# Designing an antibody Fv against FliK

The target is a sequence from FliK, the flagellar hook-length control protein of Bacillaceae, and may represent just one domain. The site is mostly loops, with a few neighboring strand residues.

Target sequence: MSCCPEPQIVTVTTCNTFNTDQAAGDTPPGPVLIFSQATGSPSGYVTLTNFNASGDDANVSTDSTGLNIIATANPDNSVTVYVESLQELYVFSSTTGIQVLGQVTVQAIQTSRP

Starting Fv: VH: QVQLVQSGAEVKKPGASVKVSCKASGYTFTYYRMSWVRQAPGQGLEWMGVIYPNGDTAYAQKLQGRVTMTTDTSTSTAYMELRSLRSDDTAVYYCARIDGTLLDVWGQGTTVTVSS VL: DIQMTQSPSSLSASVGDRVTITCRASEDIGEHLSWYQQKPGKAPKLLIYAADKLQTGVPSRFSGSGSGTDFTLTISSLQPEDFATYYCQQYSNGITFGQGTKLEIK

Backbone model:
């Protein structure tokens, strides 16, 4: 056994449901924050699952204005993408005001010491 | 129907500023982002930036520090201000509504001429 | 920034011809690509989105294809009203337009 154990690779998994892009009270439609990392920016896999009941494609972006789209899924489909620097993720519909519902799974890859 | 009507043509000197307005009608203004795109004479389209009605903005890297985009929700109007004008800022400036991911409705364009 | 390169820069064609315009992205943009038509003195008009989906009201002679980095706009039988400048646009990371392809009467 070496004097310094090798770091372990672990996955921290989060799962967040979304039901968005409809106006609700004072909240307009548009990109909704569904993942935020307080410290660091690990790499990882993001899976967007767009449920069959959605009225349009769902999009995941890394910014609140929806300009940096990393994944798009049709209703009743899922897409997995690798992201080198996970910080914030937002979800929105391809058509403003059309409901999309589903989930986003984030599998952040981190290194731990044994 | 959905319509974007922009302010009139402007002639400016180098070093001045210009503020172009874009009046929206026929839809709920606060539901849609607004993008600005310019086109120099005989040239292609250049994206300038976007504003969400809640005040969030993103600007093209080339224009960062010189451009400010704002909205007035009470009048359903978007504004783009470009400062420290240079002759190469001479262009037609367009506002365009973003529907989800698409630039689906465009204003008629505003010609800004920067000359000494 | 993602750079979009169109080919050719200009093209001469006759009514009835099949025309193909290409667009290449500097990195993988999936299917997040739109095509626009612009006539002189007019604002651009959206033709194709999501690489291959036709916008409402656009004639079926227009079609799009491609994914990743290489994209194509095809006009199957050119009409007199199709002489214009065409732009591709990516919306995967920010917004970037190609330099345009001018389609002229031969």
């Amino acid at each position: 056994m070496s004097c310094c154990p090798e770091p372990q690779i672990v996955t921290v998994t989060t799962c967040n449901t979304f039901n968005t892009d409809q106006a609700a009270g004072d909240t307009p439609p548009g990109p909704v924050l569904i993942f935020s990392q307080a410290t660091g920016s690990p790499s990882g896999y993001v899976t967007l699952t767009n449920f069959n009941a959605s009225g349009d494609d769902a999009n995941v972006s890394t910014d609140s204005t929806g300009l940096n789209i990393i994944a798009t899924a049709n209703p009743d489909n899922s897409v997995t993408v690798y992201v080198e620097s996970l910080q914030e993720l937002y979800v929105f519909s391809s058509t403003t005001g059309i409901q999309v519902l589903g989930q986003v799974t984030v599998q952040a890859i981190q290194t731990s010491r044994p | 129907q959905v319509q974007l009507v922009q302010s009139g043509a402007e002639v400016k000197k180098p070093g001045a500023s210009v503020k172009v307005s874009c009046k929206a009608s026929g839809y709920t203004f606060t539901y849609y982002r607004m993008s600005w795109v310019r086109q120099a004479p005989g040239q292609g389209l250049e994206w300038m930036g976007v504003i969400y009605p809640n005040g969030d903005t993103a600007y093209a890297q080339k224009l960062q520090g010189r451009v400010t985009m704002t909205t007035d929700t009470s009048t359903s109007t978007a504004y783009m201000e470009l400062r420290s004008l240079r002759s190469d800022d001479t262009a037609v400036y367009y506002c365009a509504r973003i529907d989800g991911t698409l630039l689906d409705v465009w204003g008629q364009g505003t010609t800004v001429t920067v000359s000494s | 920034d993602i750079q979009m390169t169109q080919s050719p820069s200009s093209l001469s064609a006759s009514v009835g011809d099949r025309v193909t315009i290409t667009c290449r992205a500097s990195e993988d943009i999936g299917e997040h690509l739109s095509w626009y038509q612009q006539k002189p003195g007019k604002a651009p008009k959206l033709l194709i989105y999501a690489a291959d989906k036709l916008q409402t009201g656009v004639p079926s002679r227009f079609s799009g294809s491609g994914s990743g980095t290489d994209f194509t706009l095809t006009i199957s039988s050119l009409q007199p009203e199709d002489f214009a400048t065409y732009y591709c646009q990516q919306y995967s990371n920010g917004i970037t337009f190609g330099q345009g392809t001018k389609l002229e009467i031969k």

Numbering is sequential along each chain, and antibody residues are marked VH or VL. All structures and binding changes here are computed, and none has been checked by measurement. Each variant is built on, and compared with, the best so far, called the working design.

## VH Asp99Asn

Problem: Should VH Asp99Asn be considered a downgrade from the starting design?

Solution: No, it is a predicted upgrade, and we keep it. Like aspartate, asparagine at this CDR-H3 position hydrogen-bonds to target Thr96, including its backbone. A neutral amide may make these bonds at a lower cost in shedding water.

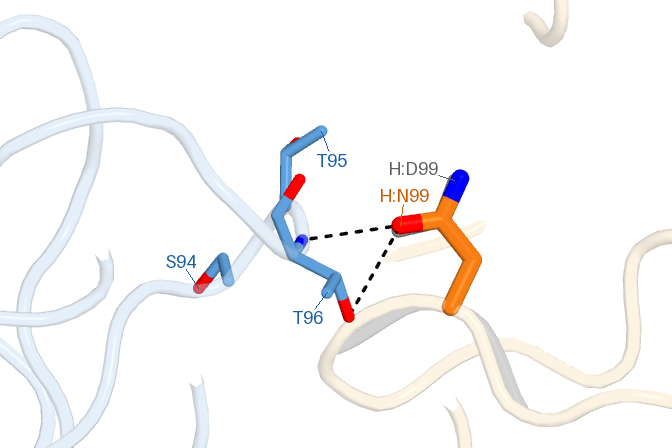
VH Asp99Asn beside target Ser94, Thr95 and Thr96, with the old side chain gray, the new one orange and the target blue. These views use one predicted model apiece and draw its polar contacts as dashes; some don't hold up in repeat predictions, and the text doesn't count them.

## VH Arg33Lys + VH Gly100Pro + VL Ser92Asp

Problem: What is the verdict on these swaps: tighter, looser or the same?

Solution: Much looser, by prediction, with no reliable pose. In the working design, VH Arg33, VH Gly100 and VL Ser92 hydrogen-bond to target Thr65, Thr96 and Ile69, respectively. Proline lacks a backbone NH and restricts the loop, making it a suspect, but any of the swaps could be responsible.

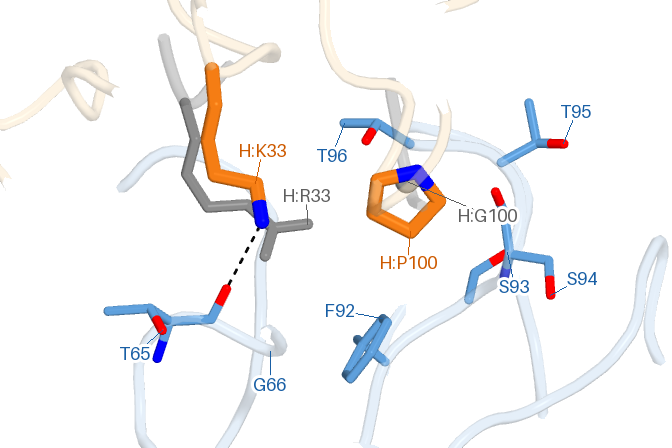
VH Gly100Pro and VH Arg33Lys near target Thr65, Gly66 and Phe92 through Thr96.

## VH Val50Phe + VH Ala58Arg + VH Thr101Ser

Problem: What does this combination do to affinity?

Solution: It lowers predicted affinity sharply, and the binding mode becomes uncertain. VH Val50 had rested on target Leu67, VH Ala58 had grazed Thr65 and Leu67, and VH Thr101 had leaned on Phe92. Crowding near Leu67 and lost packing at Phe92 are both plausible.

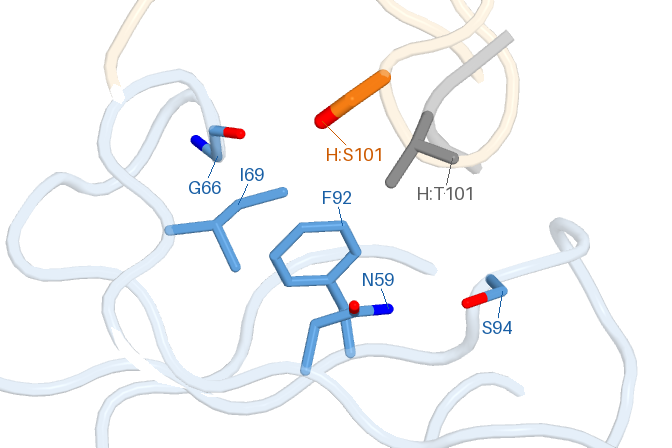
VH Thr101Ser, overlaid on the earlier pose, near target Ile69, Phe92 and Ser94.

## VH Ala58Leu

Problem: Up, down or flat: where does binding go after VH Ala58Leu?

Solution: Flat, in the model. Leucine turns a glancing CDR-H2 contact into packing against target Leu67. Other antibody residues already cover that side chain, perhaps leaving little to gain. Alanine stays.

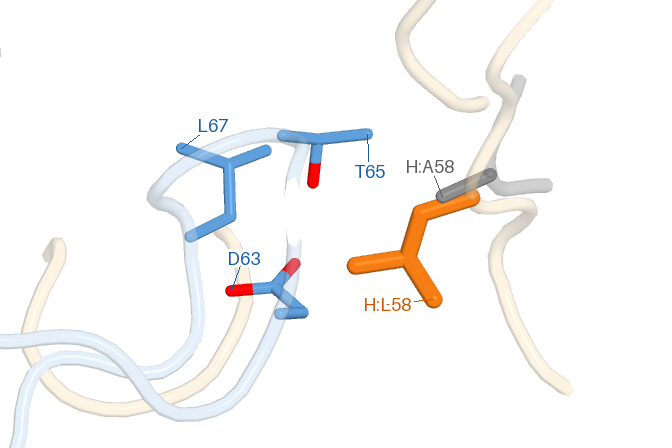
VH Ala58Leu beside target Asp63, Thr65 and Leu67.

## VH Tyr32Phe + VH Arg33Thr + VL Ile95Met

Problem: Is this variant a step down from the working design?

Solution: No, it is predicted to be a lateral move, and we set it aside. VH Phe32 and VL Met95 preserve packing on target Thr96 and Leu67, respectively. VH Thr33 gives up arginine's hydrogen bond and packing with target Thr65, so these seem dispensable, unless the other swaps compensate.

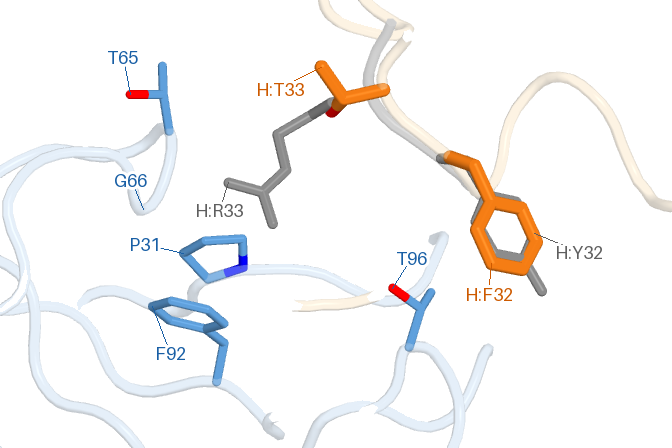
VH Arg33Thr and VH Tyr32Phe near target Pro31, Thr65 and Thr96.

## VH Thr101Gln

Problem: Does VH Thr101Gln make binding tighter, looser or the same?

Solution: Far looser, as computed, and the Fv cannot be placed with confidence. Threonine sits against target Phe92 from CDR-H3. The longer, polar glutamine probably fits poorly where that compact, branched side chain lies.

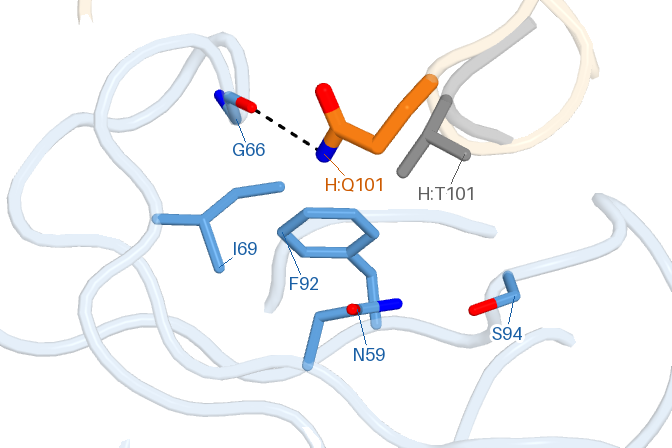
VH Thr101Gln near target Asn59, Ile69, Phe92 and Ser94.

## VH Gly100Arg

Problem: How does affinity respond to VH Gly100Arg?

Solution: Predicted affinity falls steeply, and no dependable pose emerges. Glycine hydrogen-bonds to target Thr96 through its own backbone. That close approach may need glycine's small size or flexibility, which would also fit the earlier proline result.

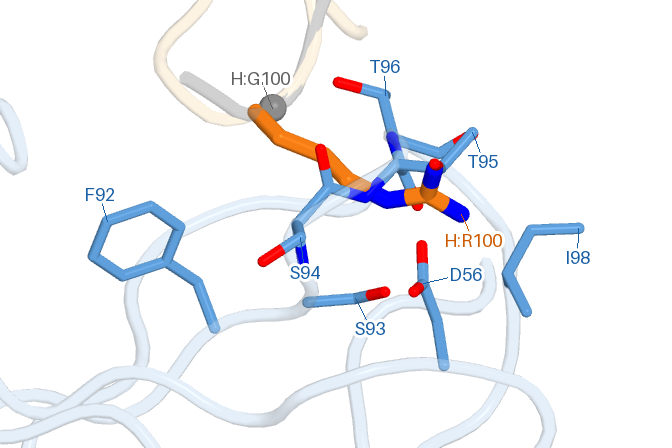
VH Gly100Arg, overlaid on the earlier pose, near target Asp56 and Phe92 through Thr96.

## VH Tyr31Phe + VH Asn99Arg + VL Tyr91Asn

Problem: Is binding up, down or flat after these swaps?

Solution: Far down, by prediction, with the pose unresolved. Beforehand, VH Tyr31 lies against target Ala23, Pro28 and Pro29, VH Asn99 bonds to Thr96, and VL Tyr91 covers Ile69. The bulky arginine or the lost ring over Ile69 could be at fault, but we cannot separate the effects.

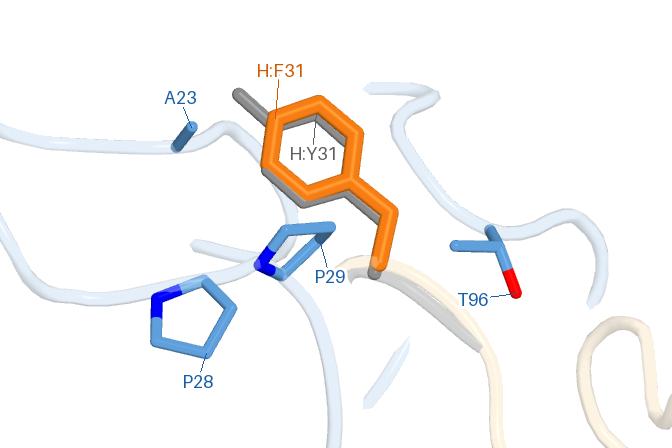
VH Tyr31Phe, overlaid on the earlier pose, near target Ala23, Pro28, Pro29 and Thr96.

## VL Gly30Leu

Problem: Should we count VL Gly30Leu as a downgrade?

Solution: No, it is a modelled upgrade and joins the working design. Glycine in CDR-L1 has no lasting target contact, while leucine just brushes target Ile70. The hydrophobic pairing is sensible, though too light to explain the gain fully.

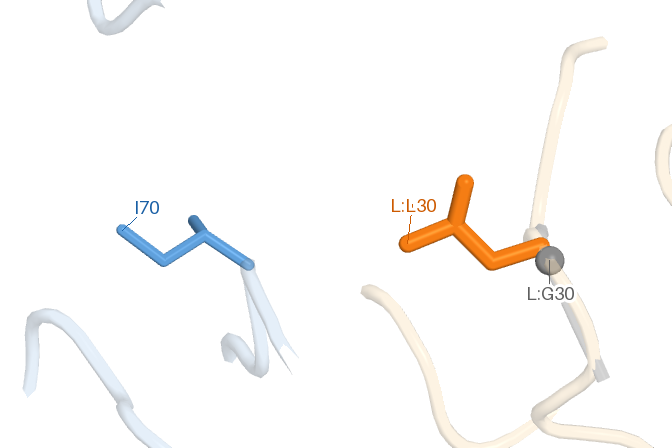
VL Gly30Leu beside target Ile70.

## VH Asn99Leu

Problem: What is the verdict on VH Asn99Leu: tighter, looser or the same?

Solution: Much looser in the prediction, which finds no convincing pose. Leucine is close to asparagine in size but cannot form side-chain hydrogen bonds, so losing the polar link to target Thr96 is a likely cause.

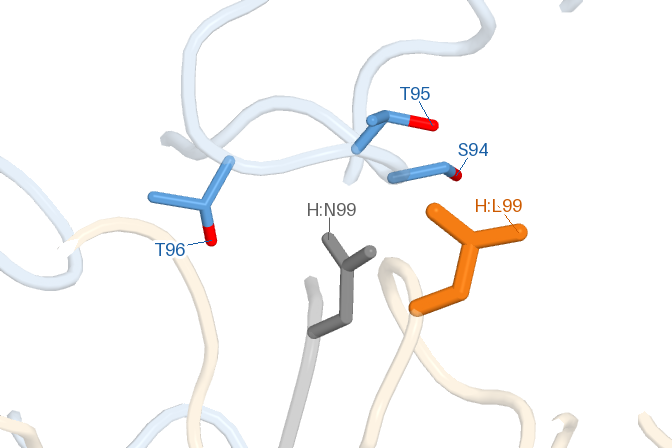
VH Asn99Leu beside target Ser94, Thr95 and Thr96.

## VH Thr101Val

Problem: What does VH Thr101Val do to affinity?

Solution: It raises predicted affinity and is carried forward. Valine retains threonine's packing on target Phe92 and its backbone hydrogen bond with Ser94, and now also nestles against Ser94. With a methyl replacing the hydroxyl, it suggests a snug, nonpolar spot, consistent with glutamine's poor showing.

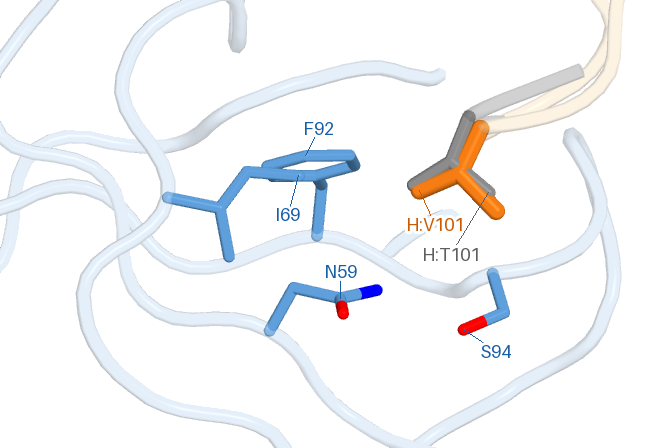
VH Thr101Val near target Asn59, Ile69, Phe92 and Ser94.

## VH Tyr32Asp + VL Tyr91Pro + VL Ser92Thr

Problem: Up, down or flat: how does this variant bind?

Solution: Down by a wide predicted margin, without a trustworthy pose. The swaps remove aromatic rings from target Thr96 (VH Tyr32) and Ile69 (VL Tyr91). Proline might also distort CDR-L3, where VL Ser92 pairs with the Ile69 backbone. No single cause is isolated.

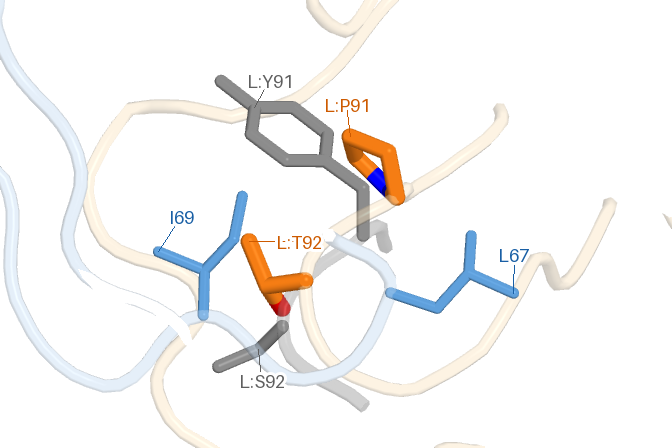
VL Ser92Thr and VL Tyr91Pro near target Leu67 and Ile69.

## VH Pro53His

Problem: Does VH Pro53His rank as a downgrade?

Solution: No, the model calls it essentially even, so proline stays. Neither residue holds a steady target contact from this CDR-H2 position. Elsewhere, VH Arg33 gains packing on target Pro31 and VH Val50 on Thr65, while VH Tyr31 leaves Ala23.

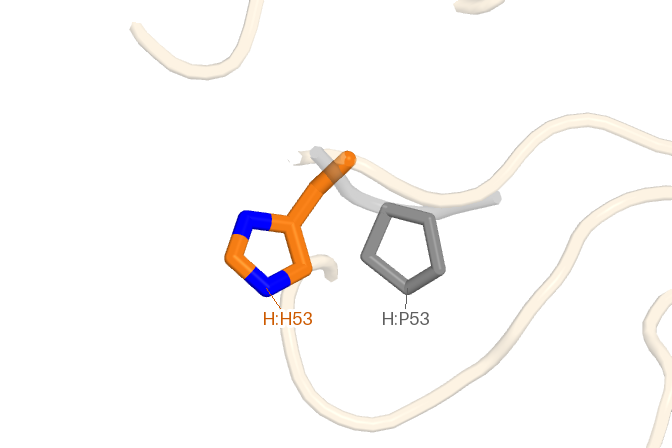
VH Pro53His, with no target residue close enough to draw.

## VH Tyr52His + VL Glu31Asn + VL Gly94Gln

Problem: Is binding tighter, looser or the same with these swaps?

Solution: Tighter, by prediction, and all three are kept. VH His52 trades tyrosine's packing on target Thr65 for faint contact with Pro31 and Ser64. VL Asn31 loses glutamate's slight touch on target Thr72, and VL Gln94 maintains the backbone bond with Leu67.

The benefit may be indirect. VL Lys53 exchanges a hydrogen bond to target Asn74 for a salt bridge with Asp56, and VL Asn93 gains a hydrogen bond to Asn68. VH Arg33 settles on target Pro31, while VH Tyr31 loses Ala23. No one swap can take the credit.

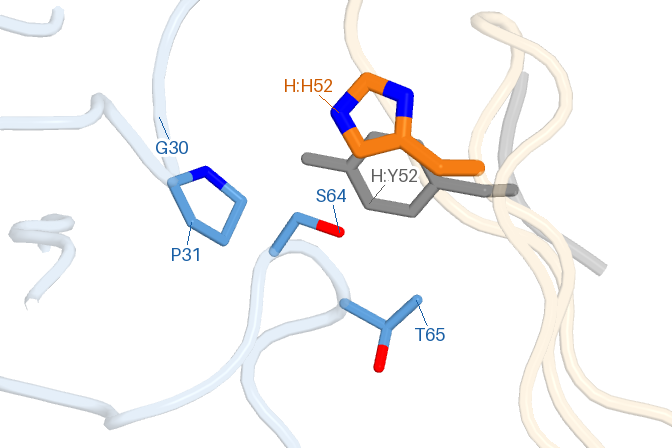
VH Tyr52His near target Gly30, Pro31, Ser64 and Thr65.

## VH Asn99Leu in the current working design

Problem: What does VH Asn99Leu do to affinity in this setting?

Solution: It lowers predicted affinity, though less severely than before. Leucine now lies against target Thr95 and Thr96, but asparagine's hydrogen bond to the Thr96 backbone is gone. Packing appears an inadequate substitute, so asparagine stays.

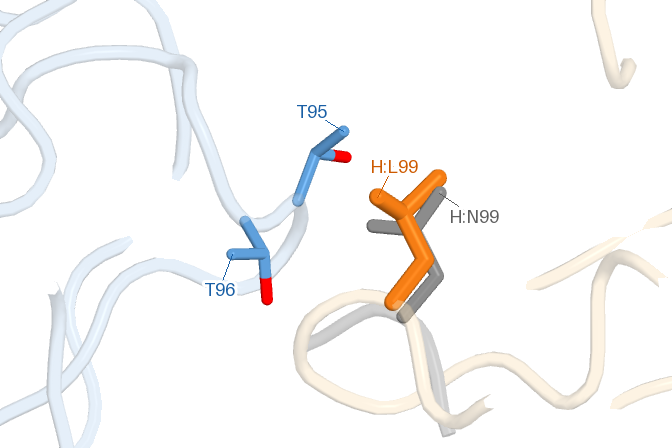
VH Asn99Leu beside target Thr95 and Thr96.

## VH His52Asn

Problem: Does VH His52Asn send binding up, down or nowhere?

Solution: Predicted binding stays flat, so histidine remains. Asparagine replaces faint contacts with target Pro31 and Ser64 by a hydrogen bond to the Ser64 backbone and packing on Thr65. The new bond may merely replace one made with water.

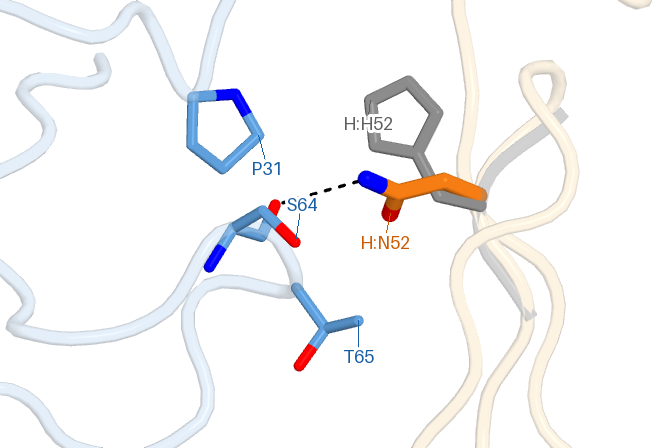
VH His52Asn near target Pro31, Ser64 and Thr65.

## VH Thr28Ile + VH His52Asn + VL-independent VH Leu102Arg

Problem: Should this variant be considered a downgrade from the working design?

Solution: No, it is a predicted upgrade, and we adopt it. VH Ile28, like threonine, has no steady target contact, and VH Asn52 repeats the contacts that made little difference alone. In CDR-H3, VH Leu102 only skims target Ser94 and Thr95, whereas arginine hydrogen-bonds to the Ser94 backbone and to Thr95, also lying along the latter. Meanwhile, VH Val101 loses its packing on target Phe92. Arginine's reach into this polar loop is the likeliest source of the gain, though it is never tested alone.

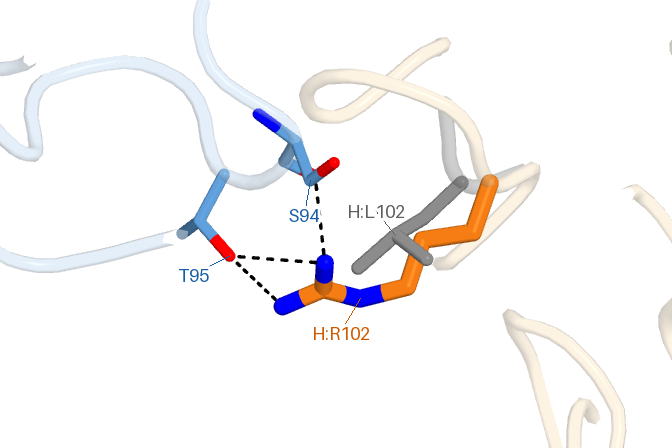
VH Leu102Arg beside target Ser94 and Thr95.

## The resulting design

This variant is the best overall, with a confidently modelled interface and much stronger predicted binding than the start. It carries VH Thr28Ile + Tyr52Asn + Asp99Asn + Thr101Val + Leu102Arg and VL Gly30Leu + Glu31Asn + Gly94Gln.

Final Fv: VH: QVQLVQSGAEVKKPGASVKVSCKASGYIFTYYRMSWVRQAPGQGLEWMGVINPNGDTAYAQKLQGRVTMTTDTSTSTAYMELRSLRSDDTAVYYCARINGVRLDVWGQGTTVTVSS VL: DIQMTQSPSSLSASVGDRVTITCRASEDILNHLSWYQQKPGKAPKLLIYAADKLQTGVPSRFSGSGSGTDFTLTISSLQPEDFATYYCQQYSNQITFGQGTKLEIK

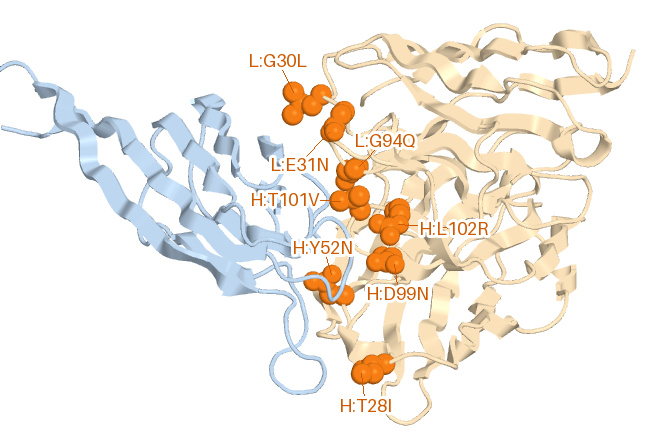
The final complex, with the target pale blue, the Fv pale orange and side chains that differ from the start as orange spheres.

## What this target wants

The predictions favor a close fit between CDR-H3 and target Ser94 through Thr96: a neutral hydrogen-bonding amide at VH 99, glycine at VH 100, a compact nonpolar branch at VH 101 and, probably, arginine at VH 102.

The favored models also cover target Leu67 with hydrophobic VH Trp47, VH Val50 and VL Ile95, and Ile69 with the rings of VL His32 and VL Tyr91. CDR-L3 pairs with the backbone of that same stretch. Aromatics at VH 31 and 32 meet target Pro28, Pro29 and Thr96, VL Lys53 complements target Asp56 and Asp57, and leucine is preferred to glycine at VL 30.

The predictions argue against leucine at VH 99, arginine at VH 100 and glutamine at VH 101. Proline at VH 100 or VL 91 and loss of the VL 91 ring also look risky, though they appear only in combinations. Extra contacts from VH 52 or VH 58 bring little predicted benefit on their own.